# Mutating a nanobody against ribonuclease VapC

Target, bacterial ribonuclease VapC: MMKLTLDSSVIIAALRKQEPMHHQCRLLLQQVKEGKYMALESAIVLVEVTAAIRRRTGSRRLARQVRENLLQLDFLFFLELTESRMNSAARIGERVSLKGMDAIIAQVAEEEDSVLVTLDREFAEKVAEIVSVEEVEKLLAEG

Starting binder, a nanobody: QVQLVESGGGLVQPGRSLRLSCAASGYTLENKLVAWYRQAPGKQRELVASILNEARTAYADSVKGRFTISRDNGKNTVYLQMNSLKPEDTAVYYCNVKSEKYWGQGTQVTVSS

The two are predicted to dock like this:
Amino acid sequence: MMKLTLDSSVIIAALRKQEPMHHQCRLLLQQVKEGKYMALESAIVLVEVTAAIRRRTGSRRLARQVRENLLQLDFLFFLELTESRMNSAARIGERVSLKGMDAIIAQVAEEEDSVLVTLDREFAEKVAEIVSVEEVEKLLAEG
Amino acid sequence: QVQLVESGGGLVQPGRSLRLSCAASGYTLENKLVAWYRQAPGKQRELVASILNEARTAYADSVKGRFTISRDNGKNTVYLQMNSLKPEDTAVYYCNVKSEKYWGQGTQVTVSS
């Protein structure tokens, strides 16, 4: 029933065994695939994750496979980067001191009234006044 | 003011089909994420199908291959075509957009011999 917005850190952690939060983020992504949550993402997250996999692994093939798998993952949806959404993200950037990419991600959570999930504590703290934020571990405990 | 009206439910025999409609007013559904949920008696509400656009749909495993979600932007309406209905599909079906407080009233589907 709850809708989520996952930032790139959560998805990257789910995909890479080397990440400290790998197991927890992988379980959360599986719960999305199973329909316990519906995840609504900025399309920028697809770009960020794909680029991160290419950089960290050096593998063109693996980066392509990750991009394709994310686009087909049930109940994970990437919302378009429209002028209207980018203007709304810029307005968030007026109100809260954020990196541009963080403002774009927070905009989706604001637009969709979804819960933002991130491994970045500074990002979570900065946006808690404008969007709902939750930790991966608490979401797993609820279900 | 956003309003969602579900319709098309009814009592049908197993193996039959129904088509549910979710008509929206005060909110344009085009390019918006719309979801169908269902709630059986004594159970929690569960996600059934979602549509962002014609190329981006998702279905719960229990309904894959039997249910199809679609949208008619000209009528500002989302549909759920339900084929090969089973008794376990019996539930109140709800559509939802934007946030949890924009729900329709629901439409009852009963699949019984």
């Amino acid at each position: 029933m709850m809708k989520l917005t996952l930032d790139s850190s959560v998805i990257i952690a789910a995909l890479r065994k080397q990440e400290p939060m790998h197991h927890q983020c992988r379980l959360l992504l599986q719960q999305v695939k199973e329909g316990k949550y519906m995840a609504l993402e900025s399309a920028i997250v697809l770009v960020e994750v794909t680029a991160a996999i290419r950089r960290r692994t050096g593998s063109r093939r693996l980066a392509r496979q990750v991009r394709e798998n994310l686009l087909q993952l049930d109940f994970l949806f990437f919302l378009e980067l429209t002028e209207s959404r980018m203007n709304s993200a810029a307005r968030i950037g007026e109100r809260v001191s954020l990196k541009g990419m963080d403002a774009i991600i927070a905009q989706v959570a604001e637009e969709e009234d979804s819960v933002l999930v991130t491994l970045d504590r500074e990002f979570a703290e900065k946006v808690a006044e404008i969007v709902s934020v939750e930790e991966v571990e608490k979401l797993l405990a609820e279900g | 003011q956003v309003q969602l009206v579900e319709s098309g439910g009814g009592l049908v025999q197993p193996g039959r089909s129904l088509r549910l409609s979710c008509a929206a007013s005060g909110y344009t559904l085009e390019n918006k994420l719309v979801a169908w949920y269902r709630q059986a008696p004594g159970k929690q509400r569960e996600l059934v199908a979602s549509i962002l656009n014609e190329a981006r749909t998702a279905y719960a495993d229990s309904v894959k291959g039997r249910f199809t979600i679609s949208r008619d932007n000209g009528k500002n309406t989302v549909y759920l075509q339900m084929n090969s209905l089973k008794p376990e599909d019996t539930a109140v079906y709800y559509c939802n957009v934007k946030s949890e407080k924009y729900w329709g009233q629901g439409t009852q589907v009963t699949v019984s011999s």

The target's site includes strand residues Lys3, Met38, Leu40 and Leu76 through Leu79, loop residues such as Met1, Asp74 and Phe75, and helix residues Lys33, Glu111 and Glu112. Numbering is sequential along each chain, with no antibody scheme.

All structures and outcomes here are computed, not measured. Each mutant is built from and compared with the working design, the best so far.

## L33V and R56V

Problem: Do L33V and R56V make the binder stickier in the predictions?

Solution: No, far less sticky. Leu33 in CDR1 rests on the target's Met38, Leu40 and Phe77, while Arg56 in CDR2 hydrogen-bonds to the target backbone at Leu71 and Leu76. Valine shortens the first side chain and cannot make the second's bonds. The mutant has no reliable pose, and either mutation could be responsible.

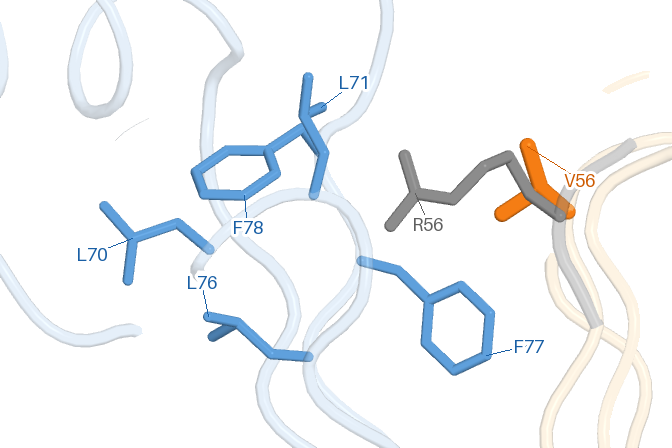
R56V laid onto the earlier pose near target Leu71 and Leu76, with the old side chain gray, the new orange and target residues blue. Throughout, dashed lines are the polar contacts of just the one model drawn; some don't hold up in repeat predictions, and the text doesn't count them.

## R56Q and A58S

Problem: Does the R56Q, A58S mutant gain or lose predicted affinity?

Solution: It gains affinity and becomes the working design. In CDR2, Gln56 trades arginine's bonds for one to the target's Phe78 backbone and lies against Phe77. Ser58 keeps alanine's contacts with target Asp74 and Phe75, adding a hydrogen bond to the Phe75 backbone. Binder Ala35 also reaches target Met38. Neutral polar groups may suit this exposed backbone, though neither mutation is tested alone.

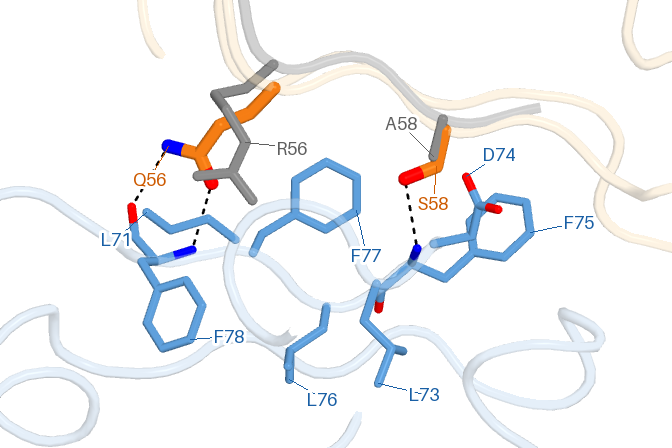
R56Q and A58S with target Asp74, Phe75, Phe77 and Phe78.

## E100F

Problem: Is E100F predicted to improve binding, or is it a liability?

Solution: It's a liability. Glu100 in CDR3 only grazes the target's Met1 and Met2. Phenylalanine packs against both, and binder Ser99 gains a hydrogen bond to the target's Glu112 backbone. These added contacts do not explain the loss.

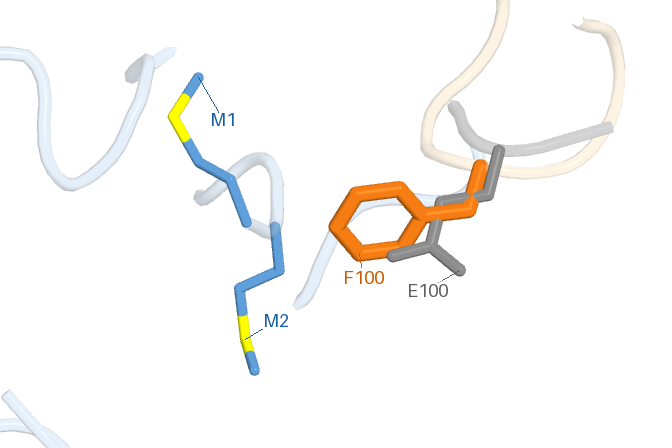
E100F beside target Met1 and Met2.

## L52N

Problem: Would you expect L52N to loosen the binder's hold?

Solution: Yes, the predicted hold loosens greatly. Leu52 in CDR2 covers the target's Phe77 and Leu79, and with asparagine no dependable pose emerges. A polar amide is probably a poor partner for this hydrophobic pair.

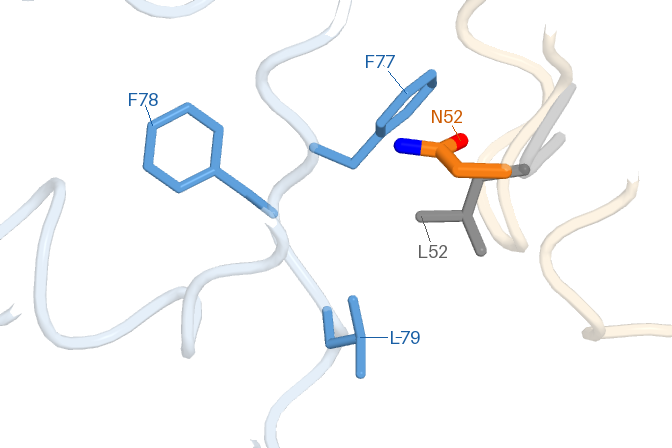
L52N laid onto the earlier pose near target Phe77 and Leu79.

## S50M and L52F

Problem: Do S50M and L52F help or harm predicted binding?

Solution: They harm it badly. In CDR2, Ser50 touches the target's Phe77, and Leu52 touches Phe77 and Leu79. Enlarging both may crowd this surface, but the mutant's placement is too uncertain to tell.

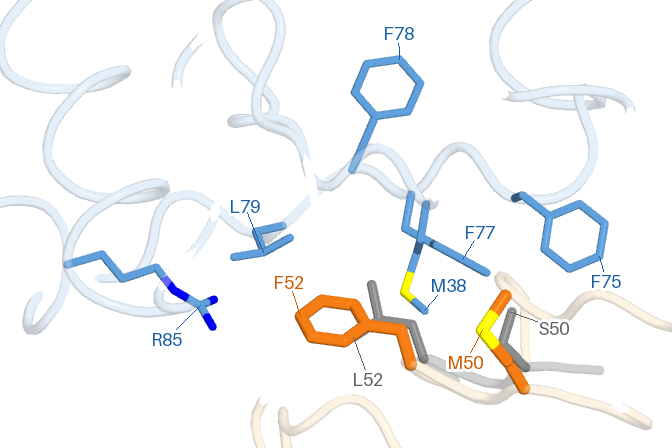
S50M and L52F with target Phe75, Phe77 and Leu79.

## S50A

Problem: Does S50A make the modelled binder stickier?

Solution: Yes, stickier, and it joins the working design. Serine contacts only the target's Phe77, whereas alanine contacts Phe75 too. Binder Tyr59 also gains a backbone hydrogen bond to target Asp74. Removing the hydroxyl likely lets this small side chain settle against the two aromatic rings.

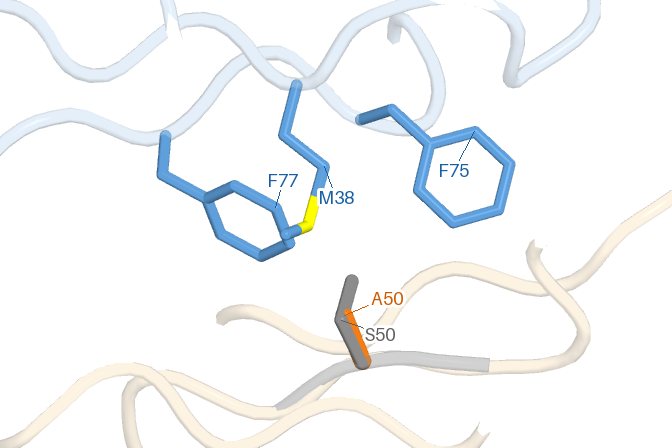
S50A beside target Phe75 and Phe77.

## E54D

Problem: Does the E54D mutant gain or lose predicted affinity?

Solution: Neither, so the working design keeps Glu54. This CDR2 position makes no lasting target contact with either acid, which may explain why shortening it matters little.

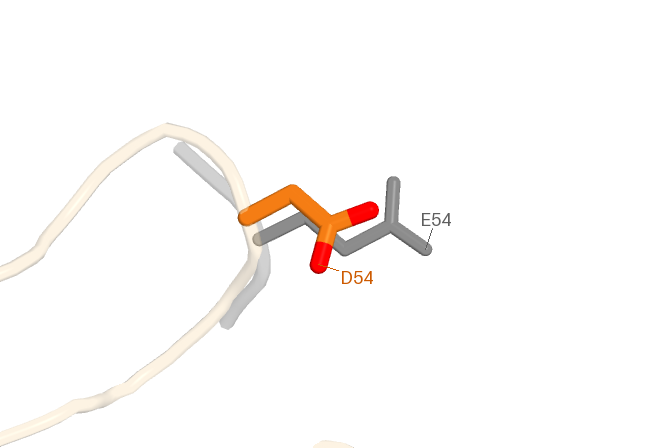
E54D, with no target residue close enough to draw.

## L52F

Problem: Does L52F alone improve computed binding, or is it a liability?

Solution: It's a liability. Phenylalanine keeps leucine's contacts with target Phe77 and Leu79 and adds Leu40, while binder Ser58 reaches target Phe77. The contacts do not account for the loss, though a rigid ring may fit less comfortably than leucine.

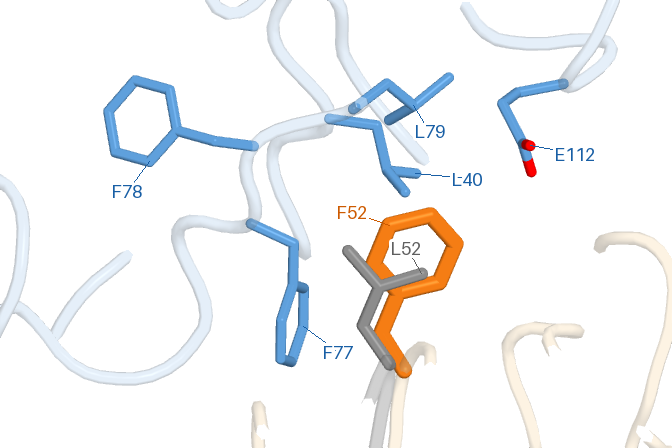
L52F with target Leu40, Phe77 and Leu79.

## Q56Y

Problem: Would you expect Q56Y to loosen the hold?

Solution: Yes, it loosens in the prediction. Tyrosine retains glutamine's contacts with target Phe77 and Phe78 and adds a bond to the Leu76 backbone. Binder Ser58 gains target Phe77, but binder Ala35 and Tyr59 lose target Met38 and Asp74, respectively. The ring may shift the binder unfavorably.

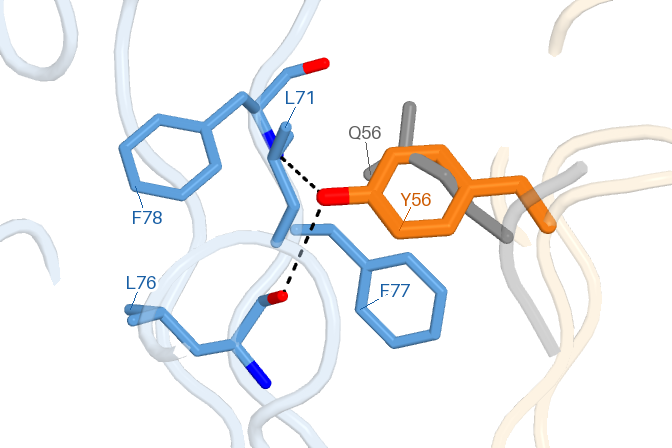
Q56Y with target Leu76, Phe77 and Phe78.

## L52Y and S99Q

Problem: Do L52Y and S99Q help or harm modelled binding?

Solution: They harm it. Tyr52 keeps leucine's contacts and adds hydrogen bonds to target Glu80 and Arg85. In CDR3, Gln99 keeps serine's contact with target Asp113 and bonds to the Lys3 backbone. Binder Asn31 and Lys32 gain polar contacts, while Tyr59 loses its bond. The loss echoes L52F, but S99Q could contribute.

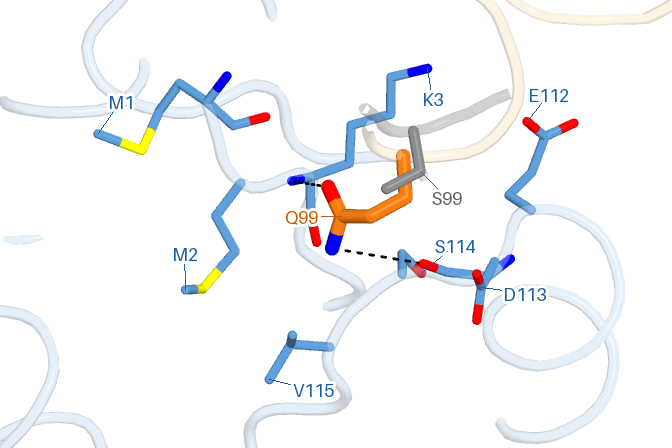
S99Q with target Lys3 and Asp113.

## Y59R

Problem: Does Y59R make the binder stickier in the predictions?

Solution: No, about equally sticky, and Tyr59 stays. This CDR2 tyrosine bonds through its backbone to target Asp74, whereas arginine only brushes Asp74 and Phe75. That bond appears dispensable.

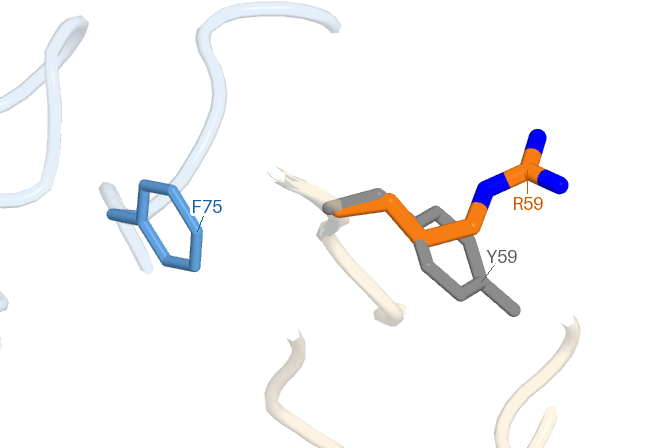
Y59R beside target Phe75.

## L33I

Problem: Does the L33I mutant gain or lose predicted affinity?

Solution: Neither, and Leu33 stays. Isoleucine covers the same target residues, Met38, Leu40 and Phe77, although binder Ala35 loses touch with target Met38. Similar size and hydrophobicity probably make the two interchangeable.

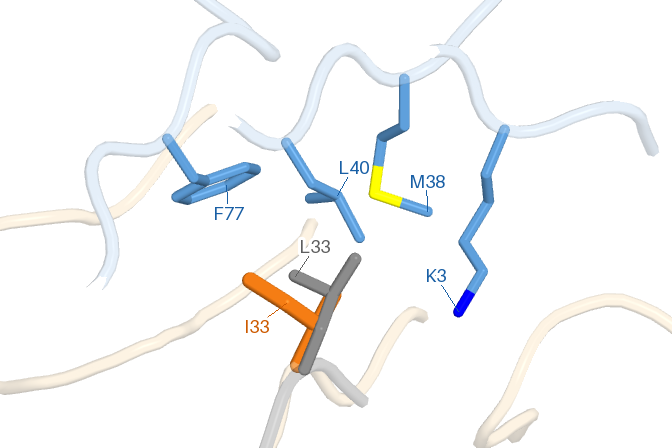
L33I with target Met38, Leu40 and Phe77.

## L33F and S99R

Problem: Do L33F and S99R improve predicted binding, or are they a liability?

Solution: Together they are a severe liability. Phe33 keeps target Leu40 and Phe77 but loses Met38. Arg99 gives up serine's contact with target Asp113, and binder Glu100 leaves target Met1. Either larger side chain could disturb the fit.

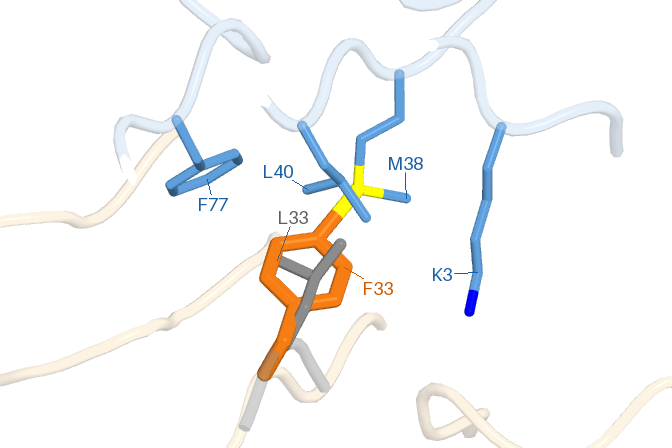
L33F with target Met38, Leu40 and Phe77.

## K98P and K101N

Problem: Would you expect K98P and K101N to loosen the hold?

Solution: No, the predicted hold tightens, and both enter the working design. In CDR3, Lys98 only skims target Lys3 and Glu111. Pro98 packs against target Met38 and makes a backbone hydrogen bond to Lys3. Position 101 has no steady contact before or after, and binder Ala35 and Glu100 lose theirs. Removing positive charge near target Lys3 may help, but the two mutations' effects cannot be separated.

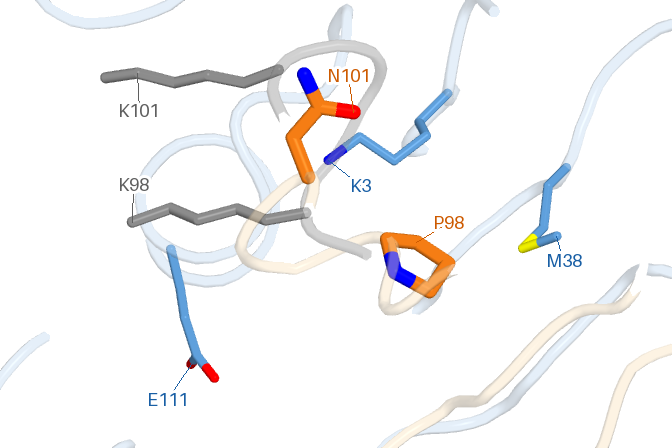
K98P and K101N with target Lys3, Met38 and Glu111.

## Y59T and P98A

Problem: Do Y59T and P98A help or harm computed binding?

Solution: Neither, really, so the working design stands. Thr59 preserves the backbone bond to target Asp74. Ala98 preserves the one to target Lys3 but loses Met38, suggesting that proline's ring is not essential.

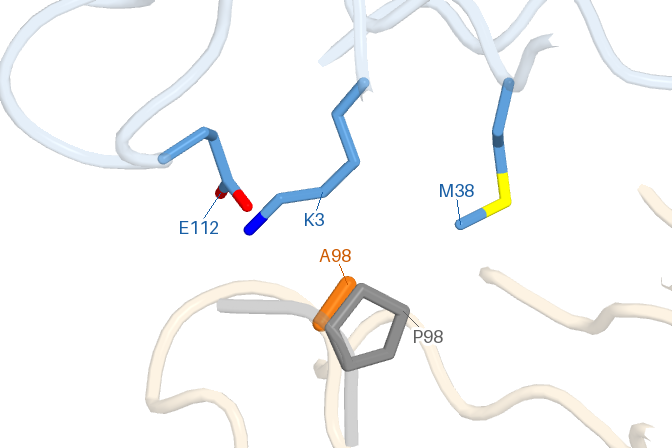
P98A with target Lys3 and Met38.

## Q56R and P98K

Problem: Do Q56R and P98K make the modelled binder stickier?

Solution: No, far less sticky. Restoring these starting residues yields a different pose. Position 56 leaves target Phe77 and Phe78 for Glu34, Gly35 and Phe75. Position 98 leaves target Lys3 and Met38 to bond with the backbone of Leu71, Leu73 and Leu76. One or both long, charged side chains may disfavor the earlier arrangement.

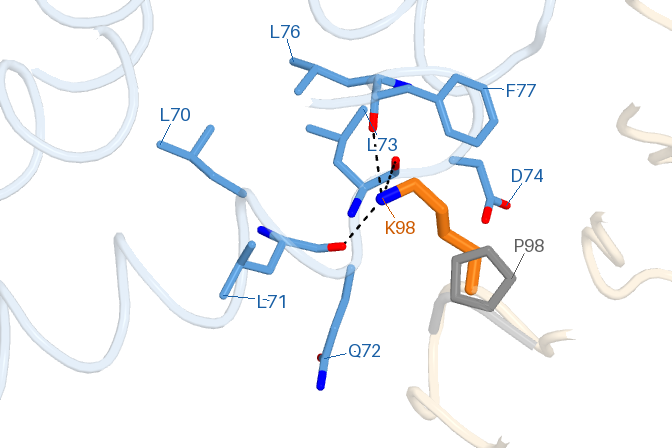
P98K near target Leu71, Leu73 and Leu76, with the old binder laid onto the new pose.

## The resulting design

The best design carries S50A, R56Q, A58S, K98P and K101N. Its predicted binding is far better than the start's, and its interface is modelled with confidence.

Final sequence: QVQLVESGGGLVQPGRSLRLSCAASGYTLENKLVAWYRQAPGKQRELVAAILNEAQTSYADSVKGRFTISRDNGKNTVYLQMNSLKPEDTAVYYCNVPSENYWGQGTQVTVSS

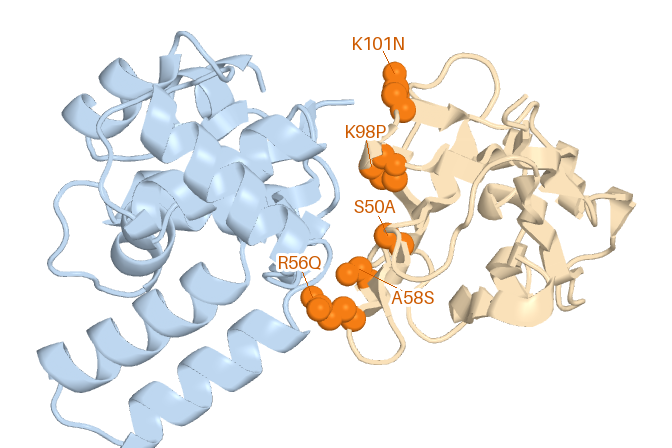
The final complex, with the target pale blue, the binder pale orange and the changed side chains as orange spheres.

## What this target wants

The predictions favor modest hydrophobic side chains over the target's Met38, Phe75, Phe77 and Leu79. In the binder, that means leucine or isoleucine at 33, alanine at 50 and leucine at 52, supported by framework Leu47.

Around this patch, they favor neutral polar residues that bond to the target backbone, namely Gln56 paired with Ser58. Position 98 accepts proline or alanine, whose backbone meets target Lys3. Framework Asp61 and Lys64 supply salt bridges to target Lys33 and Asp74, respectively, while binder positions 54 and 59 tolerate the substitutions tried.

The predictions disfavor asparagine at 52, aromatic rings at 52, 56 and 100, and arginine at 56 together with lysine at 98. Several bulkier mutants add contacts yet are predicted to bind worse, so extra contact alone is a poor guide.